User: What is the target, and where does the nanobody sit on it?

Target sequence: IIQSMLVATSERRYAVPLANVAEAITINPADIQHVHGKDLINYRETIIEVLDLGECFHETPLTDTDELLLLVVKNAKRTFGLIIKDIIGQREIVLKTLGGFFSESQIAFSGATILGDGRVVLILNLETF

Starting nanobody: QGQLVESGGGLVQPGGSLRLSCADAGDIFRGYAMAWYRQAPGKERELVARIDIAGSAEYADFVKGRFTISRDNAKSTLYLQMNSLKPEDTAMYYCARVRLRYYGADYWGQGTRVTVSA

Here is the predicted structure of the unmutated complex.
Amino acid sequence: IIQSMLVATSERRYAVPLANVAEAITINPADIQHVHGKDLINYRETIIEVLDLGECFHETPLTDTDELLLLVVKNAKRTFGLIIKDIIGQREIVLKTLGGFFSESQIAFSGATILGDGRVVLILNLETF
Amino acid sequence: QGQLVESGGGLVQPGGSLRLSCADAGDIFRGYAMAWYRQAPGKERELVARIDIAGSAEYADFVKGRFTISRDNAKSTLYLQMNSLKPEDTAMYYCARVRLRYYGADYWGQGTRVTVSA
């Protein structure tokens, strides 16, 4: 059982382990700087990379908005931001392995869970970011 | 700045196989979808295959099960396994980073040449 934050992209919902979450903030898209192939923002006197979570999975990226919701997350290598559409809520999740559904060495998801409405939600493995 | 470096090209007989690799020397691979494109002499560059960070892949129609794109996120390396090669597969093959809002790719490697001849 782990604590997680349910988030939405333009097309899907994902679960983010709460252990990886530093905070959620609102940013202005104009504050994102595009330097050497990376999208960067100033966060608490540091520079962090931002990624559009949906774009990581071939979804239409979030554009043409006045504000963006950024989930600030950490993995073993770095702190970075995930642009998301919305925060659905916080849930305790029982991890279920994906039983051979994905390739053995490169798993972007640590598991899946079933919501009370029957919807299957994939749990992000932030170490692949 | 970012550098993608392809390798594994060469001369091969029809029906043969090659495995292309693309290394991320510029630290631009992580968190992004990646693709292989190719360009034959006198033709426009065309998409061969695209893969997201979860390993979900899409292929151009001409591939029809002969090629397999894969990625190793830990090593920041992209692969293209090419089987059942045909002379019309002769082309320069490029690794690229996909950006959907740009309808294609924003970073490219220098390419690796594949020649398929009898």

Reply: It is the CheW-like domain of the chemotaxis protein CheA from Listeria innocua serovar 6a. The site includes acidic residues (D39, D52, E55), a largely hydrophobic patch (C56, F57, F109, F129) and a loop carrying H58 and P61. All structures and binding effects here come from a prediction model, not from experiments. Numbering is sequential along each chain rather than by an antibody scheme.

User: Binder D27 forms a salt bridge with target K38, and binder A54 rests against target F57 and F109. Should I expect D27W/A54E to boost binding?

Reply: No, expect a steep decline. No reliable pose emerges, so contacts cannot explain it. Losing a salt bridge or putting a charge beside aromatic rings could each hurt. The starting design remains the incumbent, the best so far, on which each variant is built.

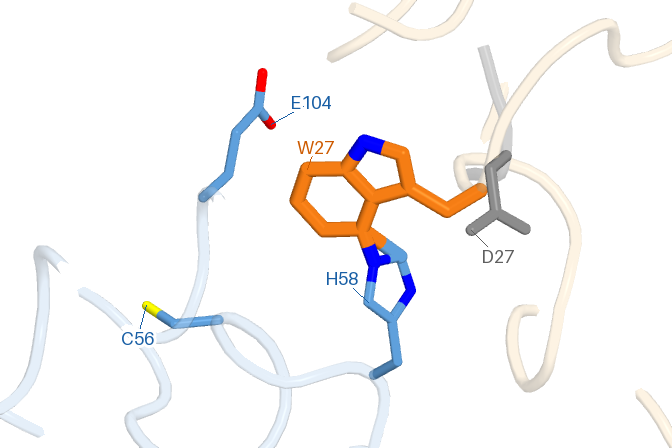
D27W near target C56, H58 and E104, with the old binder overlaid on the new pose (old side chain gray, new orange, target blue). Here and below, any dashes link polar atoms that lie close in one sampled model; the text counts only contacts that most of the models share.

User: Binder A33 in CDR1 only grazes target H58, and Y103 in CDR3 has no stable contact. Can the A33P/Y103G variant out-bind the incumbent?

Reply: Yes, by a wide predicted margin, and both mutations carry forward. P33 nestles against target C56 and H58. Binder R101 gains a backbone hydrogen bond to target E55, and binder Y102 reaches target H34 and D39. Proline may fill a gap and stiffen CDR1, but this pair cannot apportion credit.

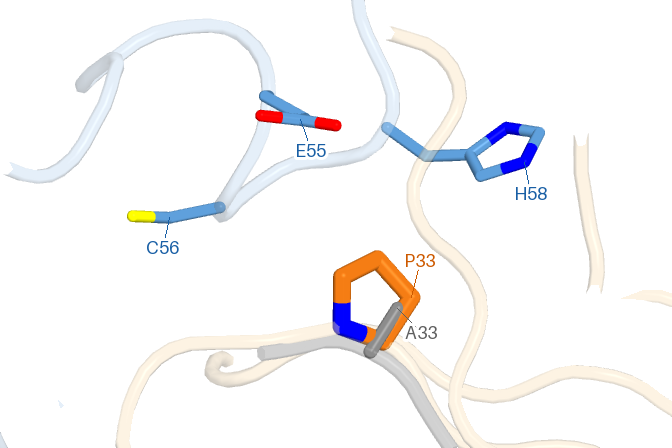
A33P beside target E55, C56 and H58.

User: Binder L100 in CDR3 touches target H58 and P61, and its backbone bonds to target E55. Suppose L100G were introduced. What would happen to binding?

Reply: It would probably weaken. Glycine keeps the backbone bond but loses both packing contacts, suggesting that leucine usefully covers this target loop.

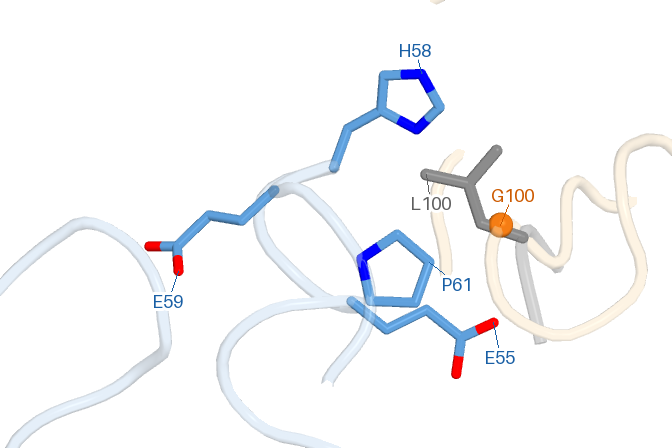
L100G beside target E55, H58, E59 and P61.

User: The binder's D52, in CDR2, lies against target F57. Should D52F be considered a gain-of-binding variant?

Reply: No, it loses much of its predicted binding. F52 meets target H58 instead, the pose shifts, and binder P33 leaves target C56 and H58. The ring is probably too bulky here.

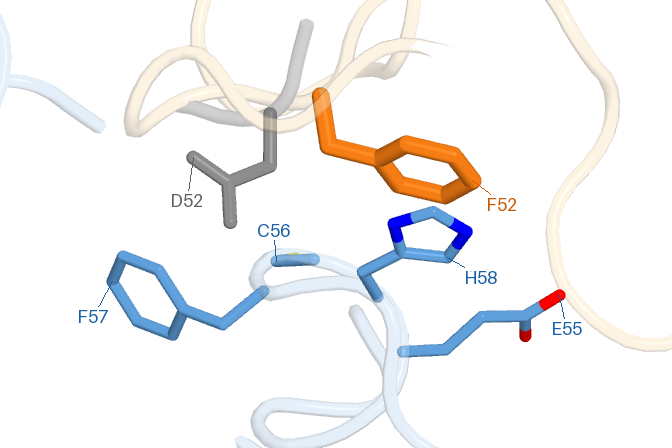
Binder D52F beside target E55, C56, F57 and H58.

User: I'm thinking about M34I/E58K, in CDR1 and CDR2. Neither original residue steadily touches the target. Worth it?

Reply: Probably, yes. A gain in binding is predicted, making this the incumbent. Neither new residue makes steady contact, but binder Y32 now meets target E55 and C56 and bonds to the backbone of target D52. The effect seems indirect, perhaps through loop positioning.

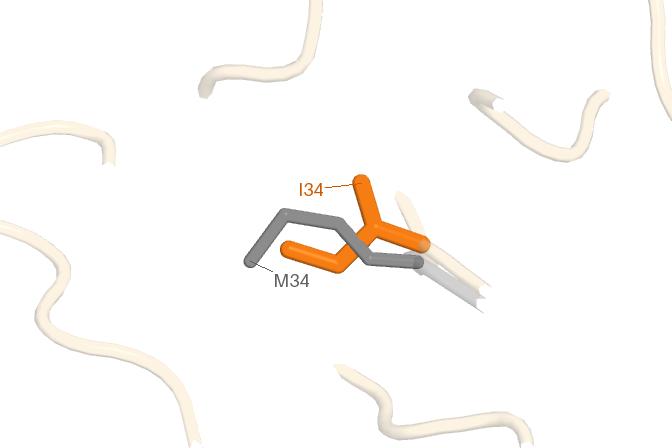
M34I, with no target residue near enough to draw.

User: Binder P33 now touches target E55, C56 and H58, while binder G103 has no stable contact. Should I expect the reversion P33A/G103Y to boost binding?

Reply: No, expect a large decline. A33 only brushes target C56 and H58, and binder Y32 and I53 lose hydrogen bonds to the target backbone. At least one of the reverted residues apparently supports these contacts.

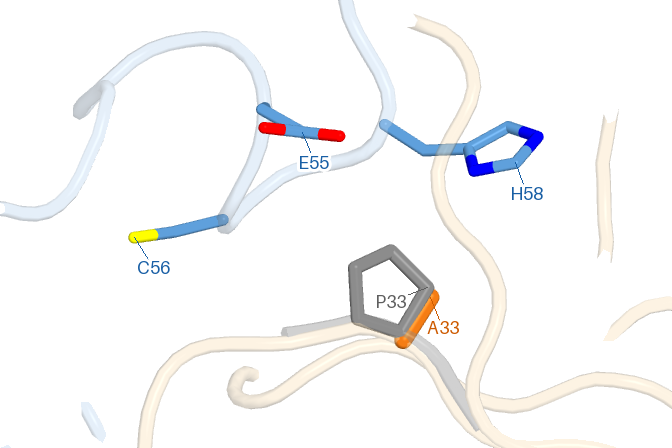
P33A beside target E55, C56 and H58.

User: Binder R50 in CDR2 hydrogen-bonds to target H58. R101 in CDR3 forms salt bridges with target D52 and E55 and contacts P61 and L62. Can R50N/R101Y out-bind the incumbent?

Reply: No, it is predicted to fall far short. N50 touches target H58 without the hydrogen bond, and Y101 trades the salt bridges for packing and a hydrogen bond to target D52. Either change could be responsible.

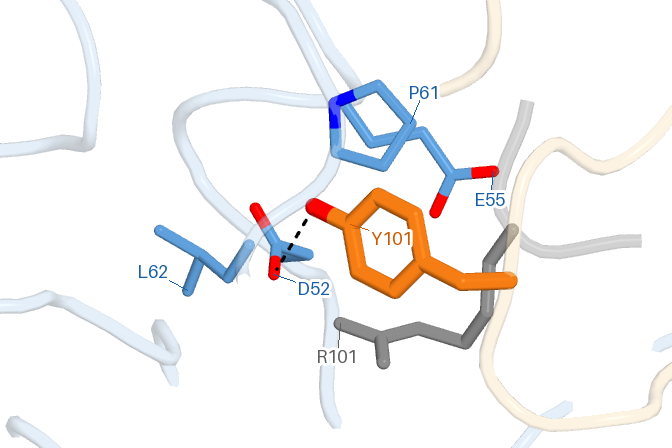
R101Y beside target D52, E55, P61 and L62.

User: The backbone of binder G26 in CDR1 bonds to target K38. Suppose G26W/R101N were introduced, again removing those salt bridges. What would happen to binding?

Reply: Probably little change at all, so the incumbent stays. W26 leans on target H36, and N101 hydrogen-bonds to target D52 and E55. A small polar residue may substitute for arginine, or tryptophan may offset a loss.

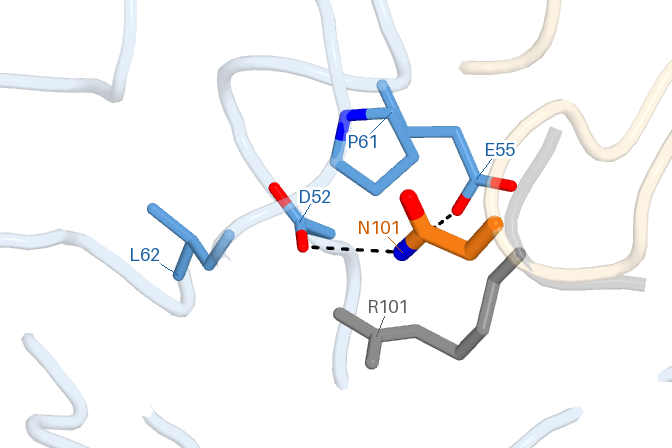
R101N beside target D52, E55, P61 and L62.

User: Binder R30 in CDR1 touches target F129 near the like-charged K77 and R78, and binder R50 bonds to target H58. Is R30Y/R50L worth it?

Reply: Probably not; binding is predicted to fall. Y30 contacts target E49, L51 and R78, but L50 cannot hydrogen-bond to target H58, and binder R101 loses both salt bridges. Those losses may outweigh any relief from repulsion.

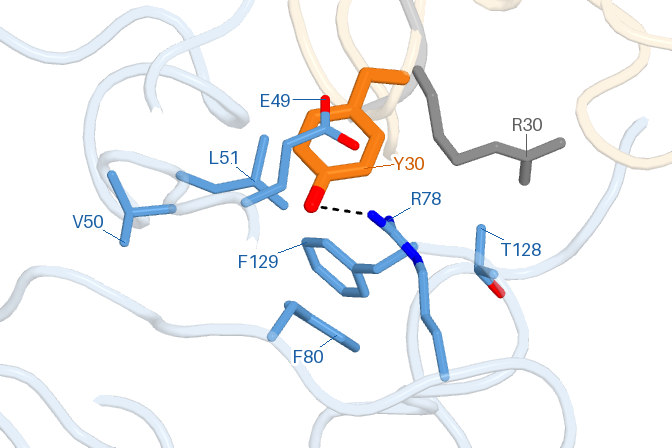
R30Y among target E49, L51, R78 and F129.

User: In CDR3, R99 pairs with target D39 and E55, and L100 covers target H58 and P61. Should R99V/L100G be considered a gain-of-binding variant?

Reply: No, predicted binding drops sharply. V99 scarcely reaches target E55, and G100 retains only its backbone bond. L100G alone costs less on an earlier incumbent, which suggests that R99's salt bridges matter too.

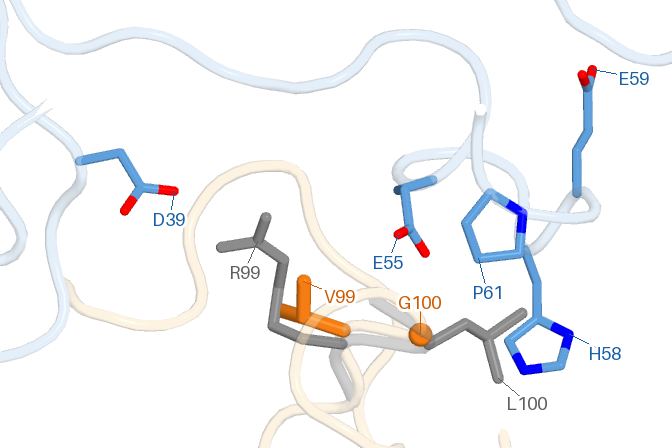
R99V/L100G beside target D39, E55, H58 and P61.

User: Binder P33 sits against target E55, C56 and H58. I53 in CDR2 contacts target C56, F57, A108, T128 and F129. Should I expect P33Q/I53L to boost binding?

Reply: No, expect a major decline. Q33 hydrogen-bonds to target E55 and H58 but no longer touches C56, and L53 misses target A108. New hydrogen bonds seem a poor exchange for close fit.

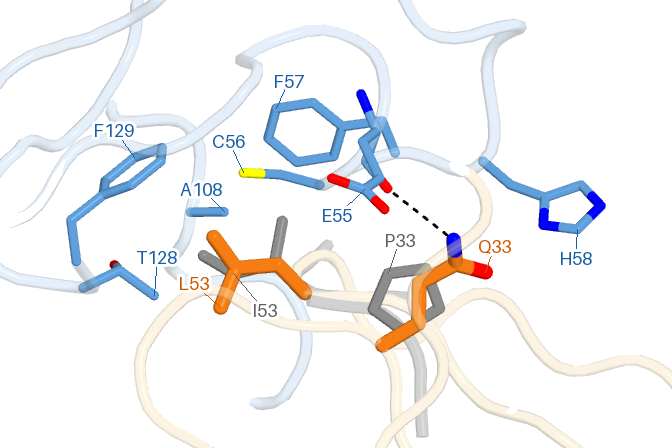
P33Q/I53L among target E55, C56, F57, H58 and A108.

User: Binder Y32 in CDR1 contacts target L51, D52, E55 and C56, and binder R101 pairs with those two acids. Can Y32I/R101Q out-bind the incumbent?

Reply: No, it falls far short in the prediction. I32 keeps only target L51, and Q101 only target P61. Neither engages the acids, which plausibly explains the loss.

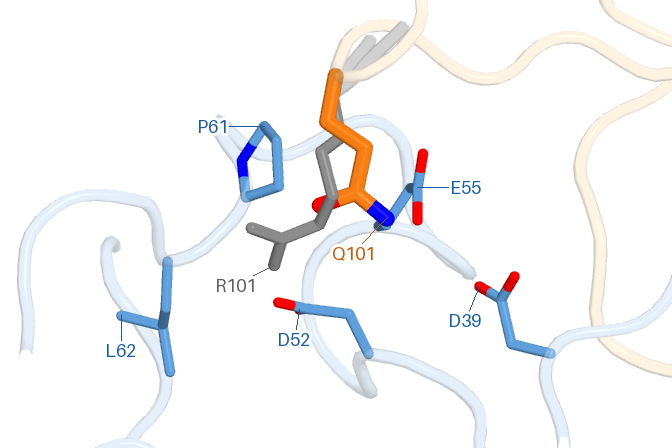
R101Q beside target D52, E55, P61 and L62.

User: Suppose P33A alone were introduced, removing the ring that meets target E55, C56 and H58. What would happen to binding?

Reply: It would probably weaken greatly. Alanine hardly reaches target C56 and H58, and binder Y32 loses target D52, E55 and C56. This isolates the proline's importance: it likely both fills space and positions its neighbour.

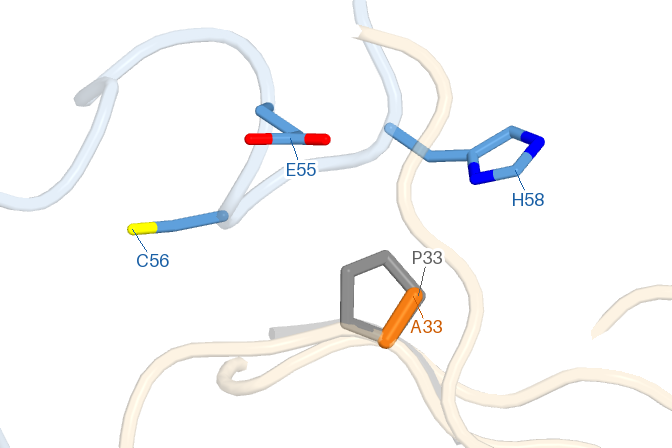
The single mutation P33A beside target E55, C56 and H58.

User: Binder I34 has no lasting target contact. Should I34V be considered a gain-of-binding variant?

Reply: Yes, it gains predicted binding and becomes the incumbent. V34 also stays off the target. Binder R30 is no longer close to target R78, which may ease repulsion, but the contacts offer no clear explanation.

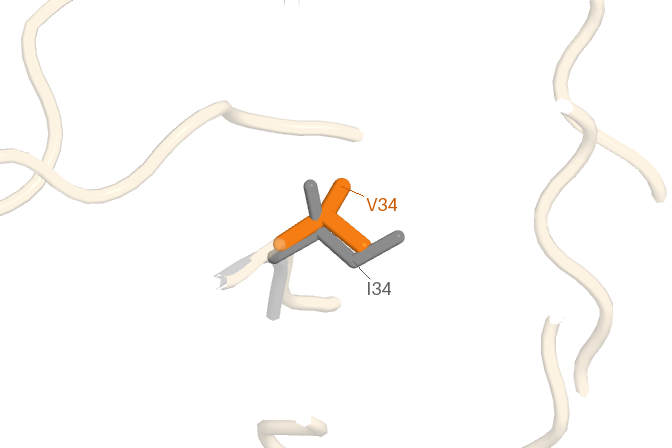
I34V, with no target residue near enough to draw.

User: I'm thinking about Y32K/L100S. The tyrosine spans target L51, D52, E55 and C56, and the leucine covers target H58 and P61. Worth it?

Reply: Probably not; weaker binding is predicted. K32 gains a salt bridge to target E49, and S100 bonds to the backbone of target E59. However, they give up packing against target E55, C56 and H58, which may be worth more.

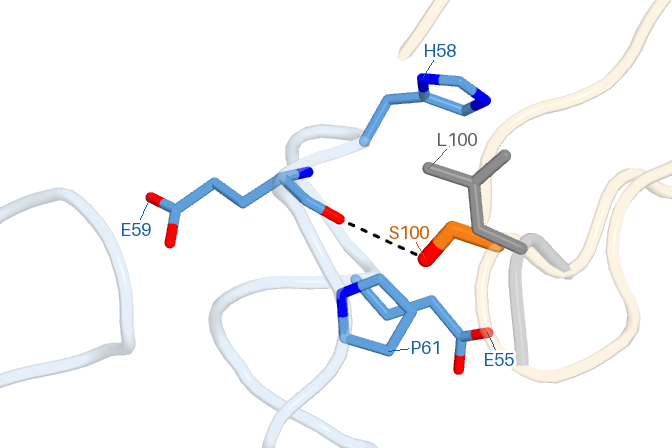
L100S beside target E55, H58, E59 and P61.

User: Binder Y32 has those same contacts, while Y102 in CDR3 only skims target H34 and D39. Should I expect Y32R/Y102R to boost binding?

Reply: No, expect a severe decline. There is no dependable pose from which to read a cause, though the result fits a preference for tyrosine at binder position 32.

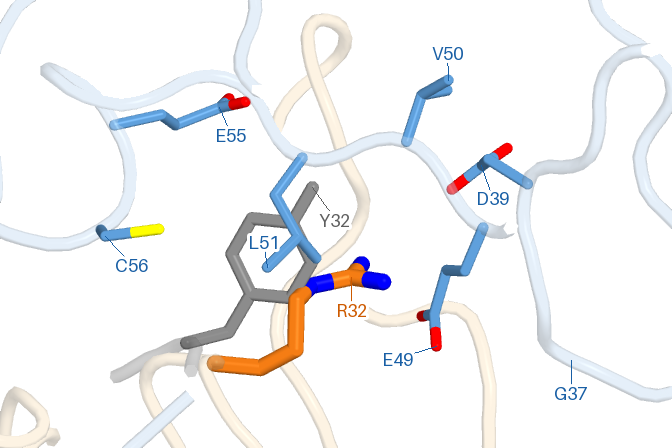
Y32R near target E49, L51, E55 and C56.

User: Binder A54 in CDR2 rests against target F57 and F109. Can the A54T variant out-bind the incumbent?

Reply: No, it is predicted to fall short. T54 touches the same rings, but binder D52 loses target F57 and binder I53 loses target C56. The branched side chain may nudge CDR2 out of place.

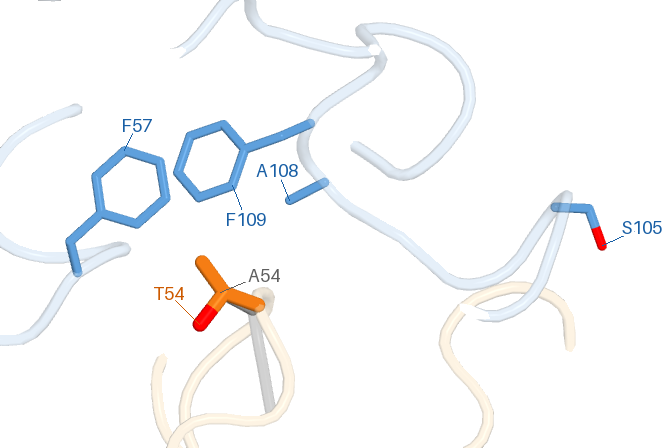
A54T beside target F57, S105, A108 and F109.

User: Suppose A54Y were introduced at that same contact with target F57 and F109. What would happen to binding?

Reply: It would probably weaken. Y54 adds target I107 and A108, while binder G26 loses its bond to target K38. Accommodating a larger residue may cost more than the added contacts provide.

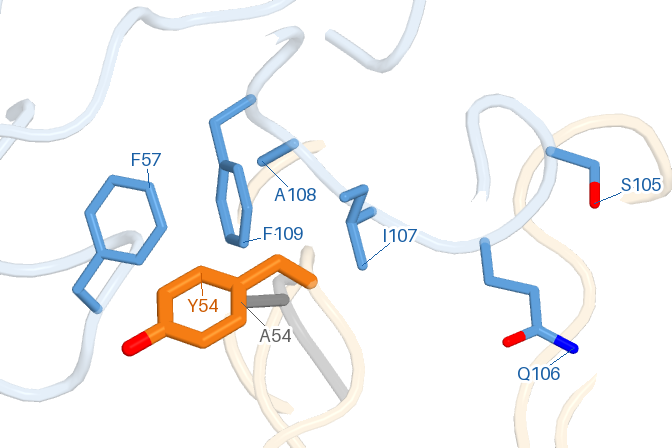
A54Y beside target F57, I107, A108 and F109.

User: Binder P33 meets target E55, C56 and H58, and binder I53 covers the hydrophobic patch. Is P33Y/I53M worth it?

Reply: Probably not; binding is predicted to fall steeply. Y33 touches only target H58. M53 makes a backbone bond with target C56 but misses A108, and binder Y32 loses target D52 and E55. This resembles the other proline replacements, though methionine may contribute.

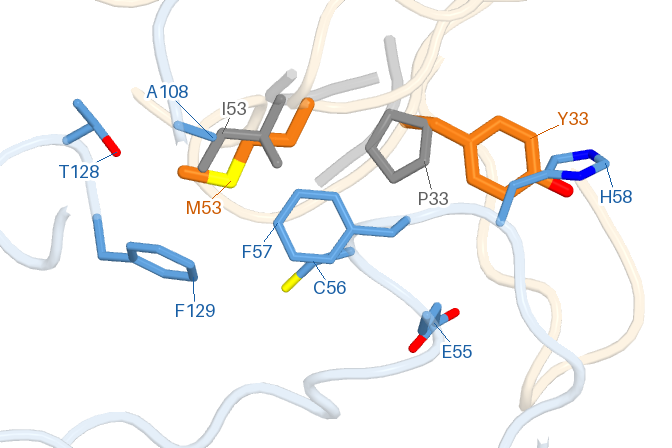
P33Y/I53M among target E55, C56, F57, H58 and A108.

User: Which design comes out best overall?

Reply: The one carrying A33P/M34V/E58K/Y103G. It is predicted to bind far better than the start, with a confidently modelled interface.

Final sequence: QGQLVESGGGLVQPGGSLRLSCADAGDIFRGYPVAWYRQAPGKERELVARIDIAGSAKYADFVKGRFTISRDNAKSTLYLQMNSLKPEDTAMYYCARVRLRYGGADYWGQGTRVTVSA

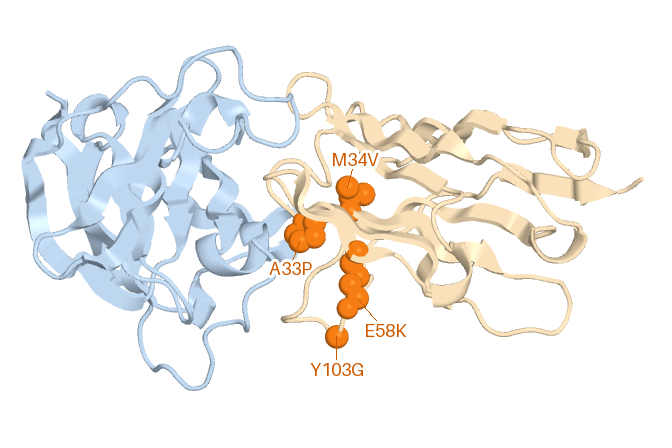
The final complex, with the target pale blue, the binder pale orange and side chains that differ from the start as orange spheres.

User: What does this target want from a binder?

Reply: The predictions favor a close fit around target E55 through H58. The clearest requirement is proline at binder position 33, beside a Y32 that both packs and hydrogen-bonds. Binder I53 and a small A54 suit the hydrophobic patch, while binder L100 covers target H58 and P61. Away from the interface, valine is preferred to isoleucine at binder position 34.

They also favor binder R50 bonding to target H58, and binder R99 and R101 facing the target's acids, although asparagine may serve at 101. These preferences, like those for Y32 and I53, rest on paired mutations. The separate contributions of binder K58 and G103 remain unknown.

In the binder, the predictions argue against replacing P33, adding bulk at 52 or 54, stripping the side chain from 100, or trading snug packing for extra polar contacts.